Substitutions in a nanobody against a sea cucumber ribonuclease P subunit

The target was the putative ribonuclease P protein subunit p14 of Stichopus japonicus.

Target sequence: MEGEFERIVLKSPQYHYMMVQLDLFGAKANFDSDLFKNLIMKALKGLHGDVGGSISVDIIRFEKKSLKSILRVPSIGLVKVWSALTLYSSHNDKPCHFKVSKVSPHLPSLSVNSRDFTSELLLEKV

Starting nanobody, numbered sequentially along the chain: EVQLVESGGGVVQPGGSLRLSCVASRIILSLRQLAWYRQTPGNQRDWLATINILGRLFYADSVKGRFTVSRDNAKNTVYLQMNSLRPEDTALYYCRDAYSDYWGQGTLVTVSS

Predicted complex (target, then binder):
């Protein structure tokens, strides 16, 4: 029997983390995390219909003053979430913009897992 | 890299008009959210107007009815038409691509007698 090649089963990440900031172009708003999530789900349903609205998006961190967040999304829904955020551009007849600055299968600043190493993915060129 | 160049600033009398241009390189402006801002010394930049990716126009209350944004896709250019100018409109005017967060260098508008 020849030597067996070791098969390495690559573990596909179940989730991706997105660093996202909502820009209101200087408008004042008192957003909490619930309203922030409602906007994200509105963007998903607006672009992708009920399929988009069924994607489970979790807010892992939310900074109320800066409107910065870390989202956890199912990896299979990542492209839909990213596209919906990028195209969403108005709220209550005011302009808005979701800036996606980093996307990674690993939590960039808050996760230490003994079986996983924290790493950064290359950010998509704007 | 994204580059935005503003032009069209100058000196104008109260009640006059100017048209500012924002020319982009290395991006297609019809696929972007572009905004106009202005800044006076010692102050934060004030938002004036936005054209979103769908071509919808938004204006700050302070300039609504006097300023108009338009886009010329063939020239990859966004304009700010400023009418009925007032001395308080004197400022350095910037355009900004919201996606890349790149700002131009600005063009100076002075409204004085």
């Amino acid at each position: 029997m020849e030597g067996e090649f070791e098969r390495i089963v690559l573990k596909s990440p179940q989730y991706h983390y997105m660093m996202v900031q909502l820009d209101l172009f200087g408008a004042k708003a008192n957003f909490d995390s619930d309203l922030f999530k409602n906007l994200i789900m509105k963007a998903l349903k607006g672009l992708h219909g009920d399929v988009g609205g069924s994607i489970s998006v979790d807010i892992i961190r939310f900074e109320k003053k800066s409107l910065k967040s870390i989202l956890r999304v199912p990896s299979i829904g990542l492209v839909k979430v990213w596209s919906a955020l990028t195209l969403y551009s108005s709220h209550n007849d005011k302009p808005c913009h979701f800036k996606v600055s980093k996307v990674s299968p690993h939590l960039p600043s808050l996760s230490v897992n003994s079986r996983d190493f924290t790493s950064e993915l290359l950010l998509e060129k704007v | 890299e994204v580059q935005l160049v503003e032009s069209g600033g100058g000196v104008v009398q109260p009640g006059g008009s100017l048209r500012l241009s924002c020319v982009a390189s290395r991006i297609i402006l019809s696929l972007r959210q572009l905004a106009w801002y202005r800044q006076t010394p010692g102050n934060q930049r004030d938002w004036l107007a936005t054209i979103n990716i769908l071509g919808r126009l938004f204006y700050a209350d302070s300039v609504k009815g006097r300023f108009t944004v338009s886009r010329d896709n063939a020239k990859n250019t966004v304009y700010l038409q400023m009418n009925s100018l007032r001395p308080e409109d004197t400022a350095l005017y910037y355009c900004r691509d919201a996606y890349s967060d790149y700002w131009g260098q600005g063009t100076l508008v002075t409204v004085s007698s």

All structures here were modeled, so every effect on binding is a prediction rather than a measurement.

Trial 1. T50N+I53L+A98D+Y99F changed CDR2 and CDR3 of the nanobody. Thr50 had packed against the target's Phe25 and Pro95, Ile53 had grazed Leu87 and Ser89, Ala98 had touched Phe25 and made a backbone hydrogen bond to His97, and Tyr99 had rested on His97. The variant was predicted to bind far worse, and the starting sequence remained the working design. No reliable pose emerged. Putting a charged Asp beside Phe25 may have been costly, but no single substitution could be blamed.

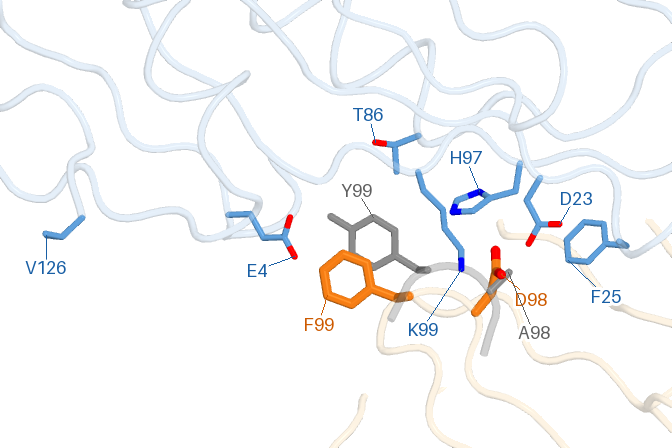
A98D and Y99F near the target's Phe25, Thr86 and His97, with old side chains in gray, new ones in orange and target residues in blue. These views use one predicted model apiece and draw its polar contacts as dashes; the text follows the consensus of the predictions, so the two can differ.

Trial 2. R32Y+T50S+I53L+F58P paired a CDR1 substitution with three in CDR2. Arg32 had no consistent target contact, Thr50 and Ile53 sat as before, and Phe58 lay across the target's Ser90, Asp93, Lys94 and Pro95. Predicted affinity fell sharply, and the complex could not be modeled with confidence. Proline removes a backbone hydrogen bond donor as well as the aromatic surface, which made it a plausible but unproven cause.

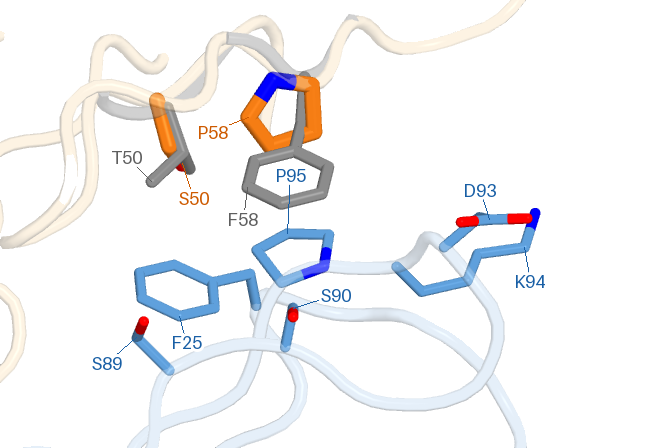
F58P and T50S with the target's Phe25, Ser90, Asp93, Lys94 and Pro95.

Trial 3. T50I altered only the CDR2 threonine that met the target's Phe25 and Pro95. It ranked far lower, with no dependable pose. A greasier side chain might seem suited to two hydrophobic rings, but Ile is larger than Thr and lacks its hydroxyl. The site probably needed a close fit more than extra hydrophobicity.

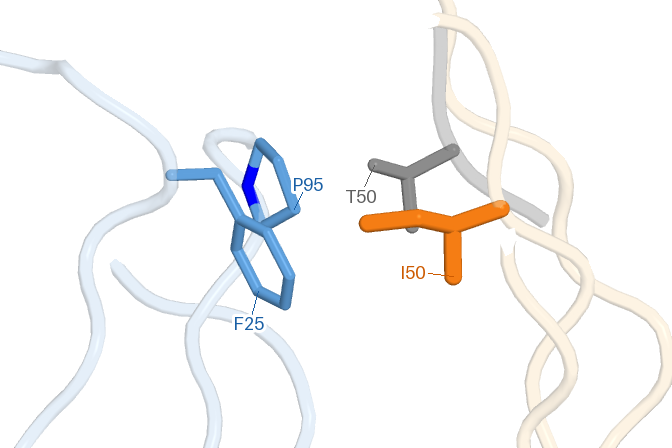
T50I beside the target's Phe25 and Pro95.

Trial 4. F58L replaced the CDR2 ring covering the target's Ser90 and Asp93 to Pro95. This variant was predicted to bind better and became the working design. Leu58 kept the packing on Asp93, Lys94 and Pro95 but left Ser90. Elsewhere, the binder's Gln33 gained a hydrogen bond to the Ser89 backbone, while Gln33 and Ala98 both lost theirs to His97. A smaller hydrophobic side chain may have let the nanobody settle more comfortably against this loop.

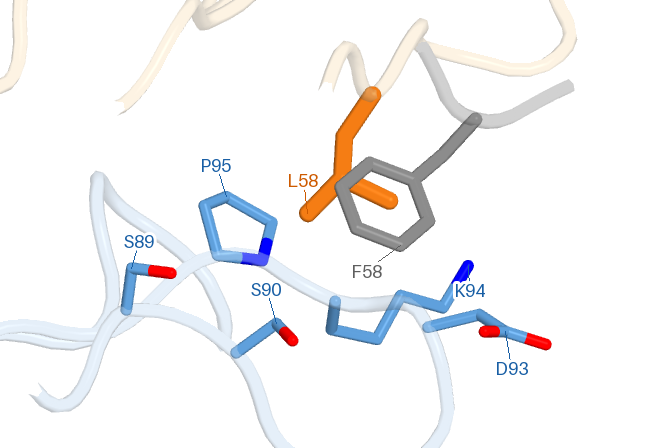
F58L with the target's Ser90, Asp93, Lys94 and Pro95.

Trial 5. D101Q neutralized the CDR3 aspartate that formed a salt bridge with the target's Lys99. The result was greatly inferior by the score, and its placement on the target was uncertain. Gln is longer and uncharged, so it presumably could not replace an attraction that helped position CDR3 in this design.

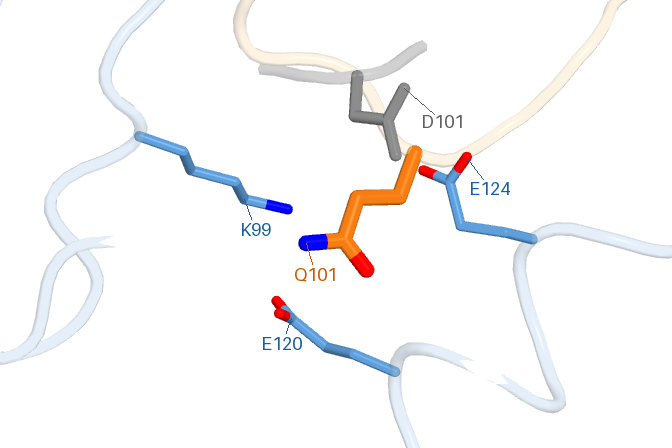
D101Q with the target's Lys99, Glu120 and Glu124.

Trial 6. R56K exchanged one positive residue for another in CDR2, where Arg56 had a hydrogen bond to the target's Ser90 and a salt bridge to Asp93. Predicted affinity was essentially unchanged, and Arg stayed. Lys56 preserved the hydrogen bond without the salt bridge, suggesting that this charge pair contributed little.

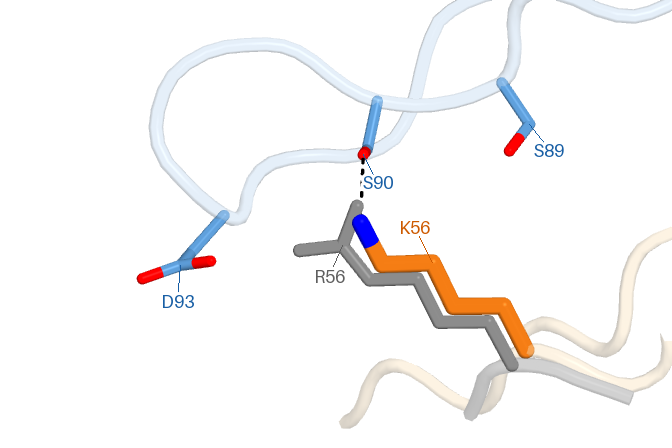
R56K near the target's Ser90 and Asp93.

Trial 7. D101K reversed the charge of the CDR3 residue paired with the target's Lys99. The variant was predicted to bind much worse. Lys101 found no steady partner, the binder's Ala98 came off Phe25, and Tyr99 picked up packing against Lys99. Repulsion between the two lysines may have displaced CDR3, although the result with Gln showed that a poor outcome here did not require a positive charge.

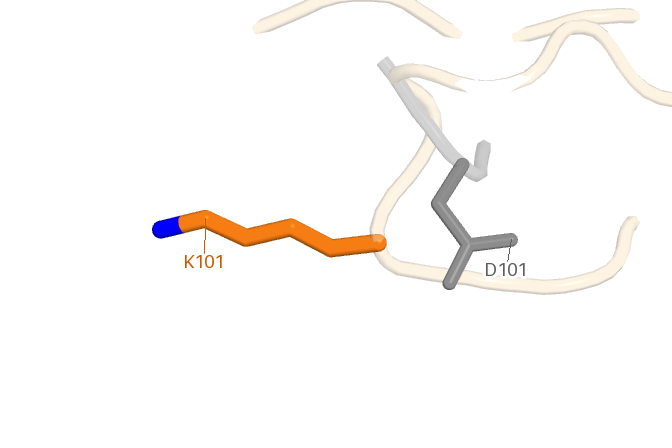
Close-up of D101K in the nanobody.

Trial 8. L58R put a long, charged side chain where Leu had packed on the target's Asp93, Lys94 and Pro95. Predicted affinity dropped steeply, and no trustworthy pose was found. Although Asp93 offered an opposite charge, Lys94 was also close, and Arg was probably a poor replacement for a hydrophobic contact with Pro95.

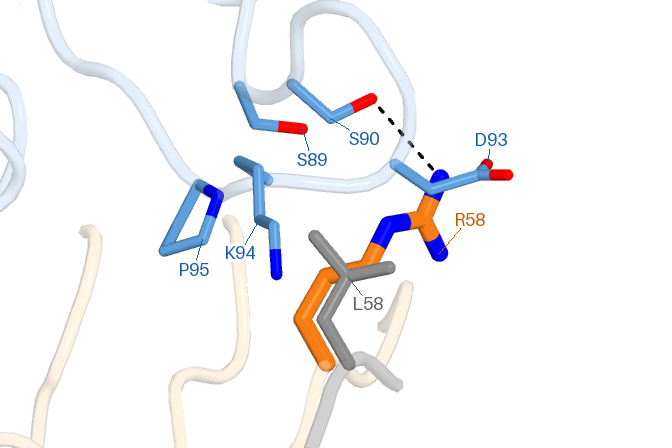
L58R with the target's Asp93, Lys94 and Pro95.

Trial 9. Q33L changed a CDR1 glutamine that packed against the target's Phe25 and Ser89 and hydrogen bonded to the backbones of Ser89 and Cys96. It ranked higher and was adopted as the working design. Leu33 gave up both hydrogen bonds, kept the packing and reached His97, while the binder's Thr50 lost contact with Pro95 and Asn52 stopped packing on Ser89. Polar groups must shed water to bind, so their hydrogen bonds can yield little net gain. Between Phe25 and His97, a nonpolar side chain was apparently the better bargain.

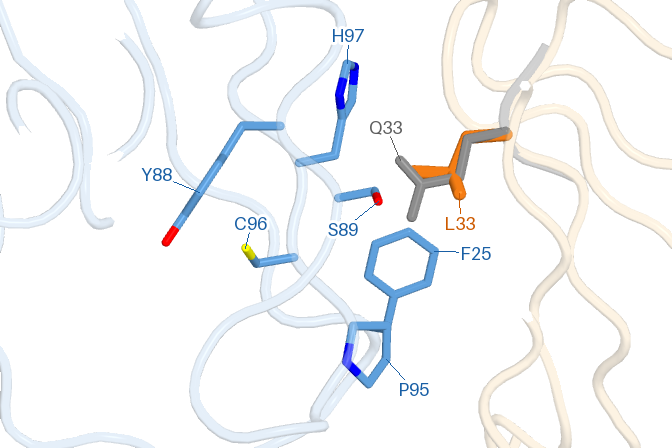
Q33L among the target's Phe25, Ser89, Cys96 and His97.

Trial 10. T50S+R56K+S100G+D101S spanned CDR2 and CDR3. Thr50 had touched the target's Phe25, Arg56 had engaged Ser90 and Asp93, Ser100 had no regular partner, and Asp101 had paired with Lys99. The combination was inferior by the score. Ser50 left Phe25 and only brushed Pro95, Lys56 held Ser90 alone, Gly100 made no lasting contact, and Ser101 hydrogen bonded to Lys99. Since R56K had been neutral alone, reduced packing at 50, the lost charge at 101 or a looser CDR3 seemed likelier causes.

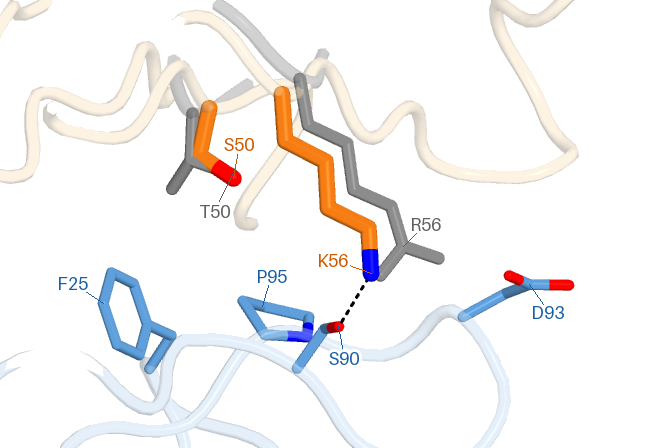
R56K and T50S with the target's Phe25, Ser90, Asp93 and Pro95.

Trial 11. T50D+L58E+R96T+Y99G replaced Thr50 on the target's Phe25, Leu58 on Asp93 and Pro95, Arg96 in its salt bridge with Asp23, and Tyr99 on Thr86 and His97. The design ranked far lower and had no convincing pose. It introduced acids at two packing sites, removed a charge pair and deleted an aromatic side chain, any of which might have been damaging.

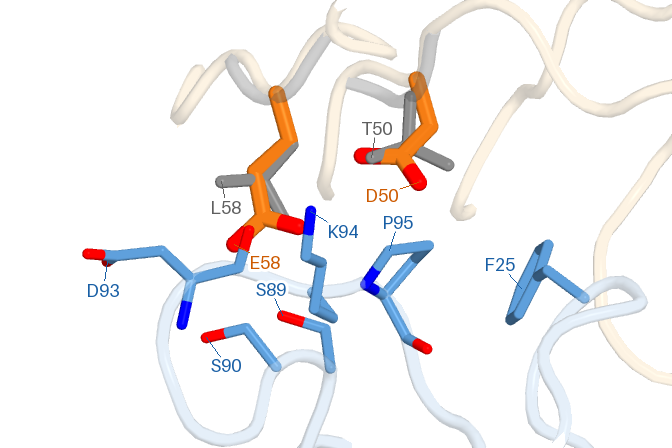
L58E and T50D with the target's Phe25, Asp93, Lys94 and Pro95.

Trial 12. N52D added a negative charge to the CDR2 residue that hydrogen bonded to the target's Ser89. It was predicted to bind about as well, and the working design kept Asn. Asp52 retained the bond and packed on Ser89, and the binder's Leu58 touched Ser90 again. Asn and Asp are similar in shape and both accept hydrogen bonds, which likely made them interchangeable here.

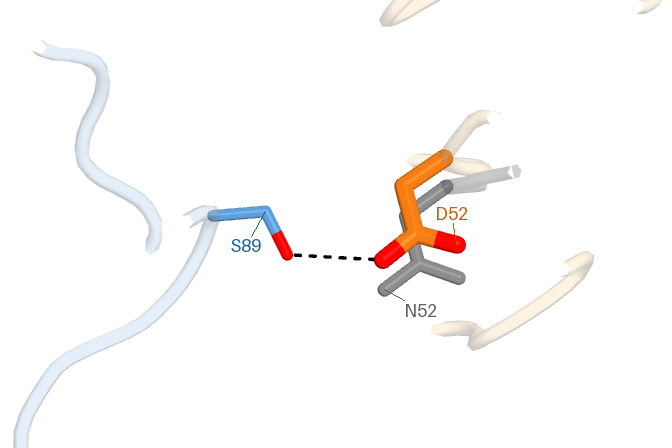
N52D beside the target's Ser89.

Trial 13. Y99R replaced the CDR3 tyrosine lying against the target's Thr86 and His97. Predicted affinity fell. Arg99 lost Thr86 and only skimmed His97, and a new contact between the binder's Ala98 and His97 did not compensate. A broad ring evidently covered this patch better than a flexible, charged chain.

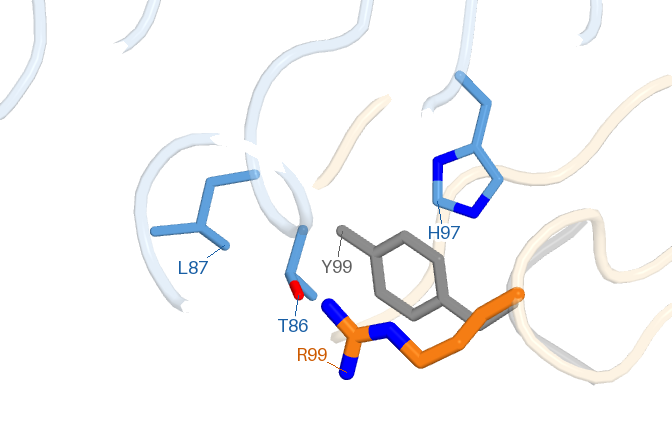
Y99R with the target's Thr86, Leu87 and His97.

Trial 14. A35L+N52Y+Y99S+S100L involved all three CDRs. Ala35 had packed on the target's Phe25, Asn52 had bonded to Ser89, Tyr99 had covered Thr86 and His97, and Ser100 had no stable contact. This variant was far inferior by the score, and modeling gave no reliable complex. Crowding at 35 or 52 and loss of the ring at 99 were all possible explanations.

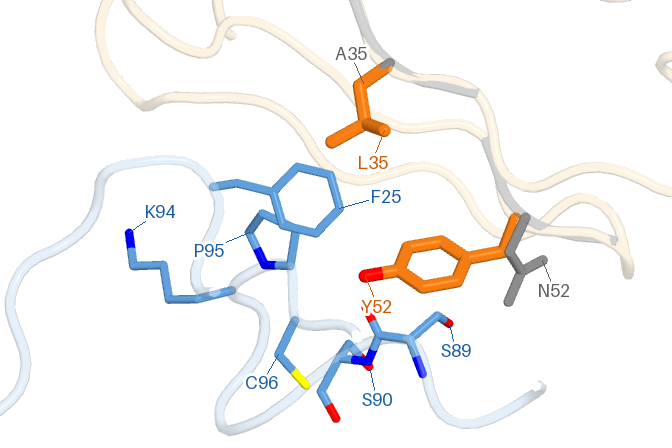
N52Y and A35L with the target's Phe25, Ser89 and Pro95.

Trial 15. N52D+L54F+R56K+A98V altered CDR2 and CDR3. Asn52 had bonded to the target's Ser89, Leu54 had no persistent contact, Arg56 had engaged Ser90 and Asp93, and Ala98 had touched Phe25. Predicted affinity rose, and all four substitutions entered the working design. Phe54 reached Leu87, Val98 packed on both Phe25 and His97, Asp52 bonded to and packed on Ser89, and Lys56 held only Ser90. The binder's Leu33 and Ala35 lost contact with Phe25, and Asp101 lost its salt bridge to Lys99, so that pair was not indispensable. With N52D and R56K each neutral alone, added hydrophobic packing at 54 or 98 was the likeliest source of the gain, though neither was tested separately.

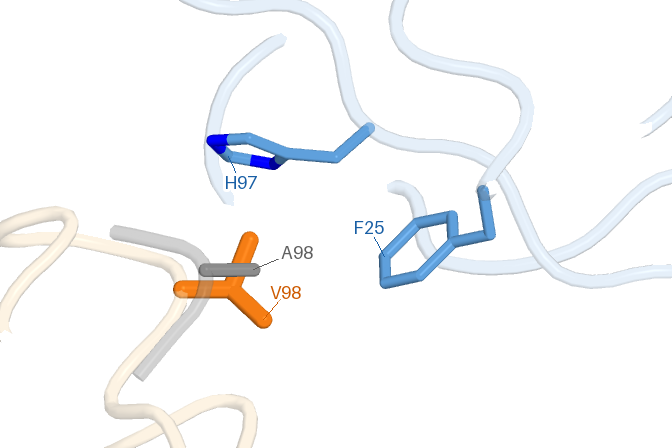
A98V against the target's Phe25 and His97.

Trial 16. L58S shortened the CDR2 side chain that now packed on the target's Ser90, Asp93, Lys94 and Pro95. It was predicted to bind far worse and was not kept. Ser58 made only glancing contact with Ser90, Asp93 and Pro95. Together with the Phe and Arg results, this suggested that the loop needed a substantial nonpolar partner.

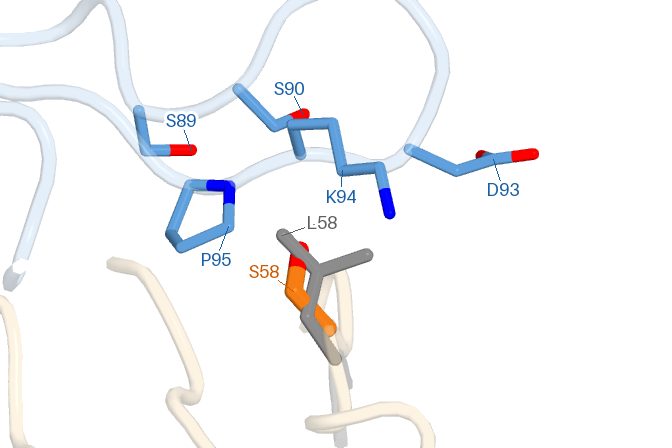
L58S with the target's Ser90, Asp93, Lys94 and Pro95.

The best design overall came from trial 15 and carried Q33L+N52D+L54F+R56K+F58L+A98V. It was predicted to bind far better than the start, with a confidently modeled interface.

Final nanobody: EVQLVESGGGVVQPGGSLRLSCVASRIILSLRLLAWYRQTPGNQRDWLATIDIFGKLLYADSVKGRFTVSRDNAKNTVYLQMNSLRPEDTALYYCRDVYSDYWGQGTLVTVSS

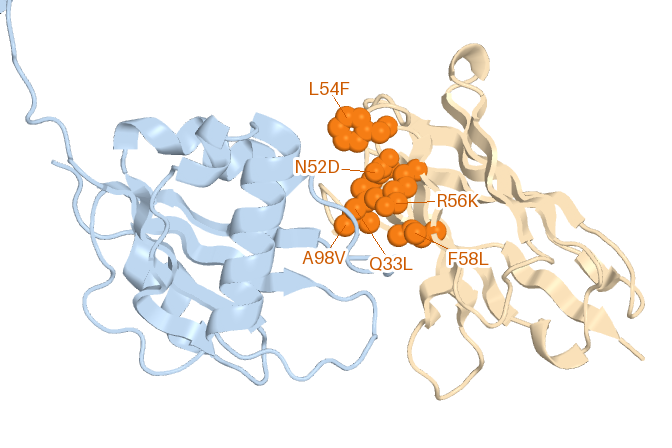
The whole final complex, with the target in pale blue, the nanobody in pale orange and side chains that differ from the start as orange spheres.

The predictions favored close, mostly nonpolar packing on this target. Around its Phe25, Pro95 and His97, the final binder used Leu33, framework Trp47, Thr50 and Val98, with Tyr99 covering Thr86 and His97. Leu was preferred at 58, against the Ser90 to Pro95 loop, and Ile53 and Phe54 met Leu87. Polar positions were more forgiving in CDR2, where Asn or Asp at 52 served Ser89 and Arg or Lys at 56 served Ser90. The binder's Arg96 kept its salt bridge with Asp23, though it was never changed alone. Asp remained the favored choice at 101 even without a final salt bridge, which the contacts did not explain. The predictions argued against Ile at 50, Arg or Ser at 58, Arg at 99, and Gln or Lys at 101.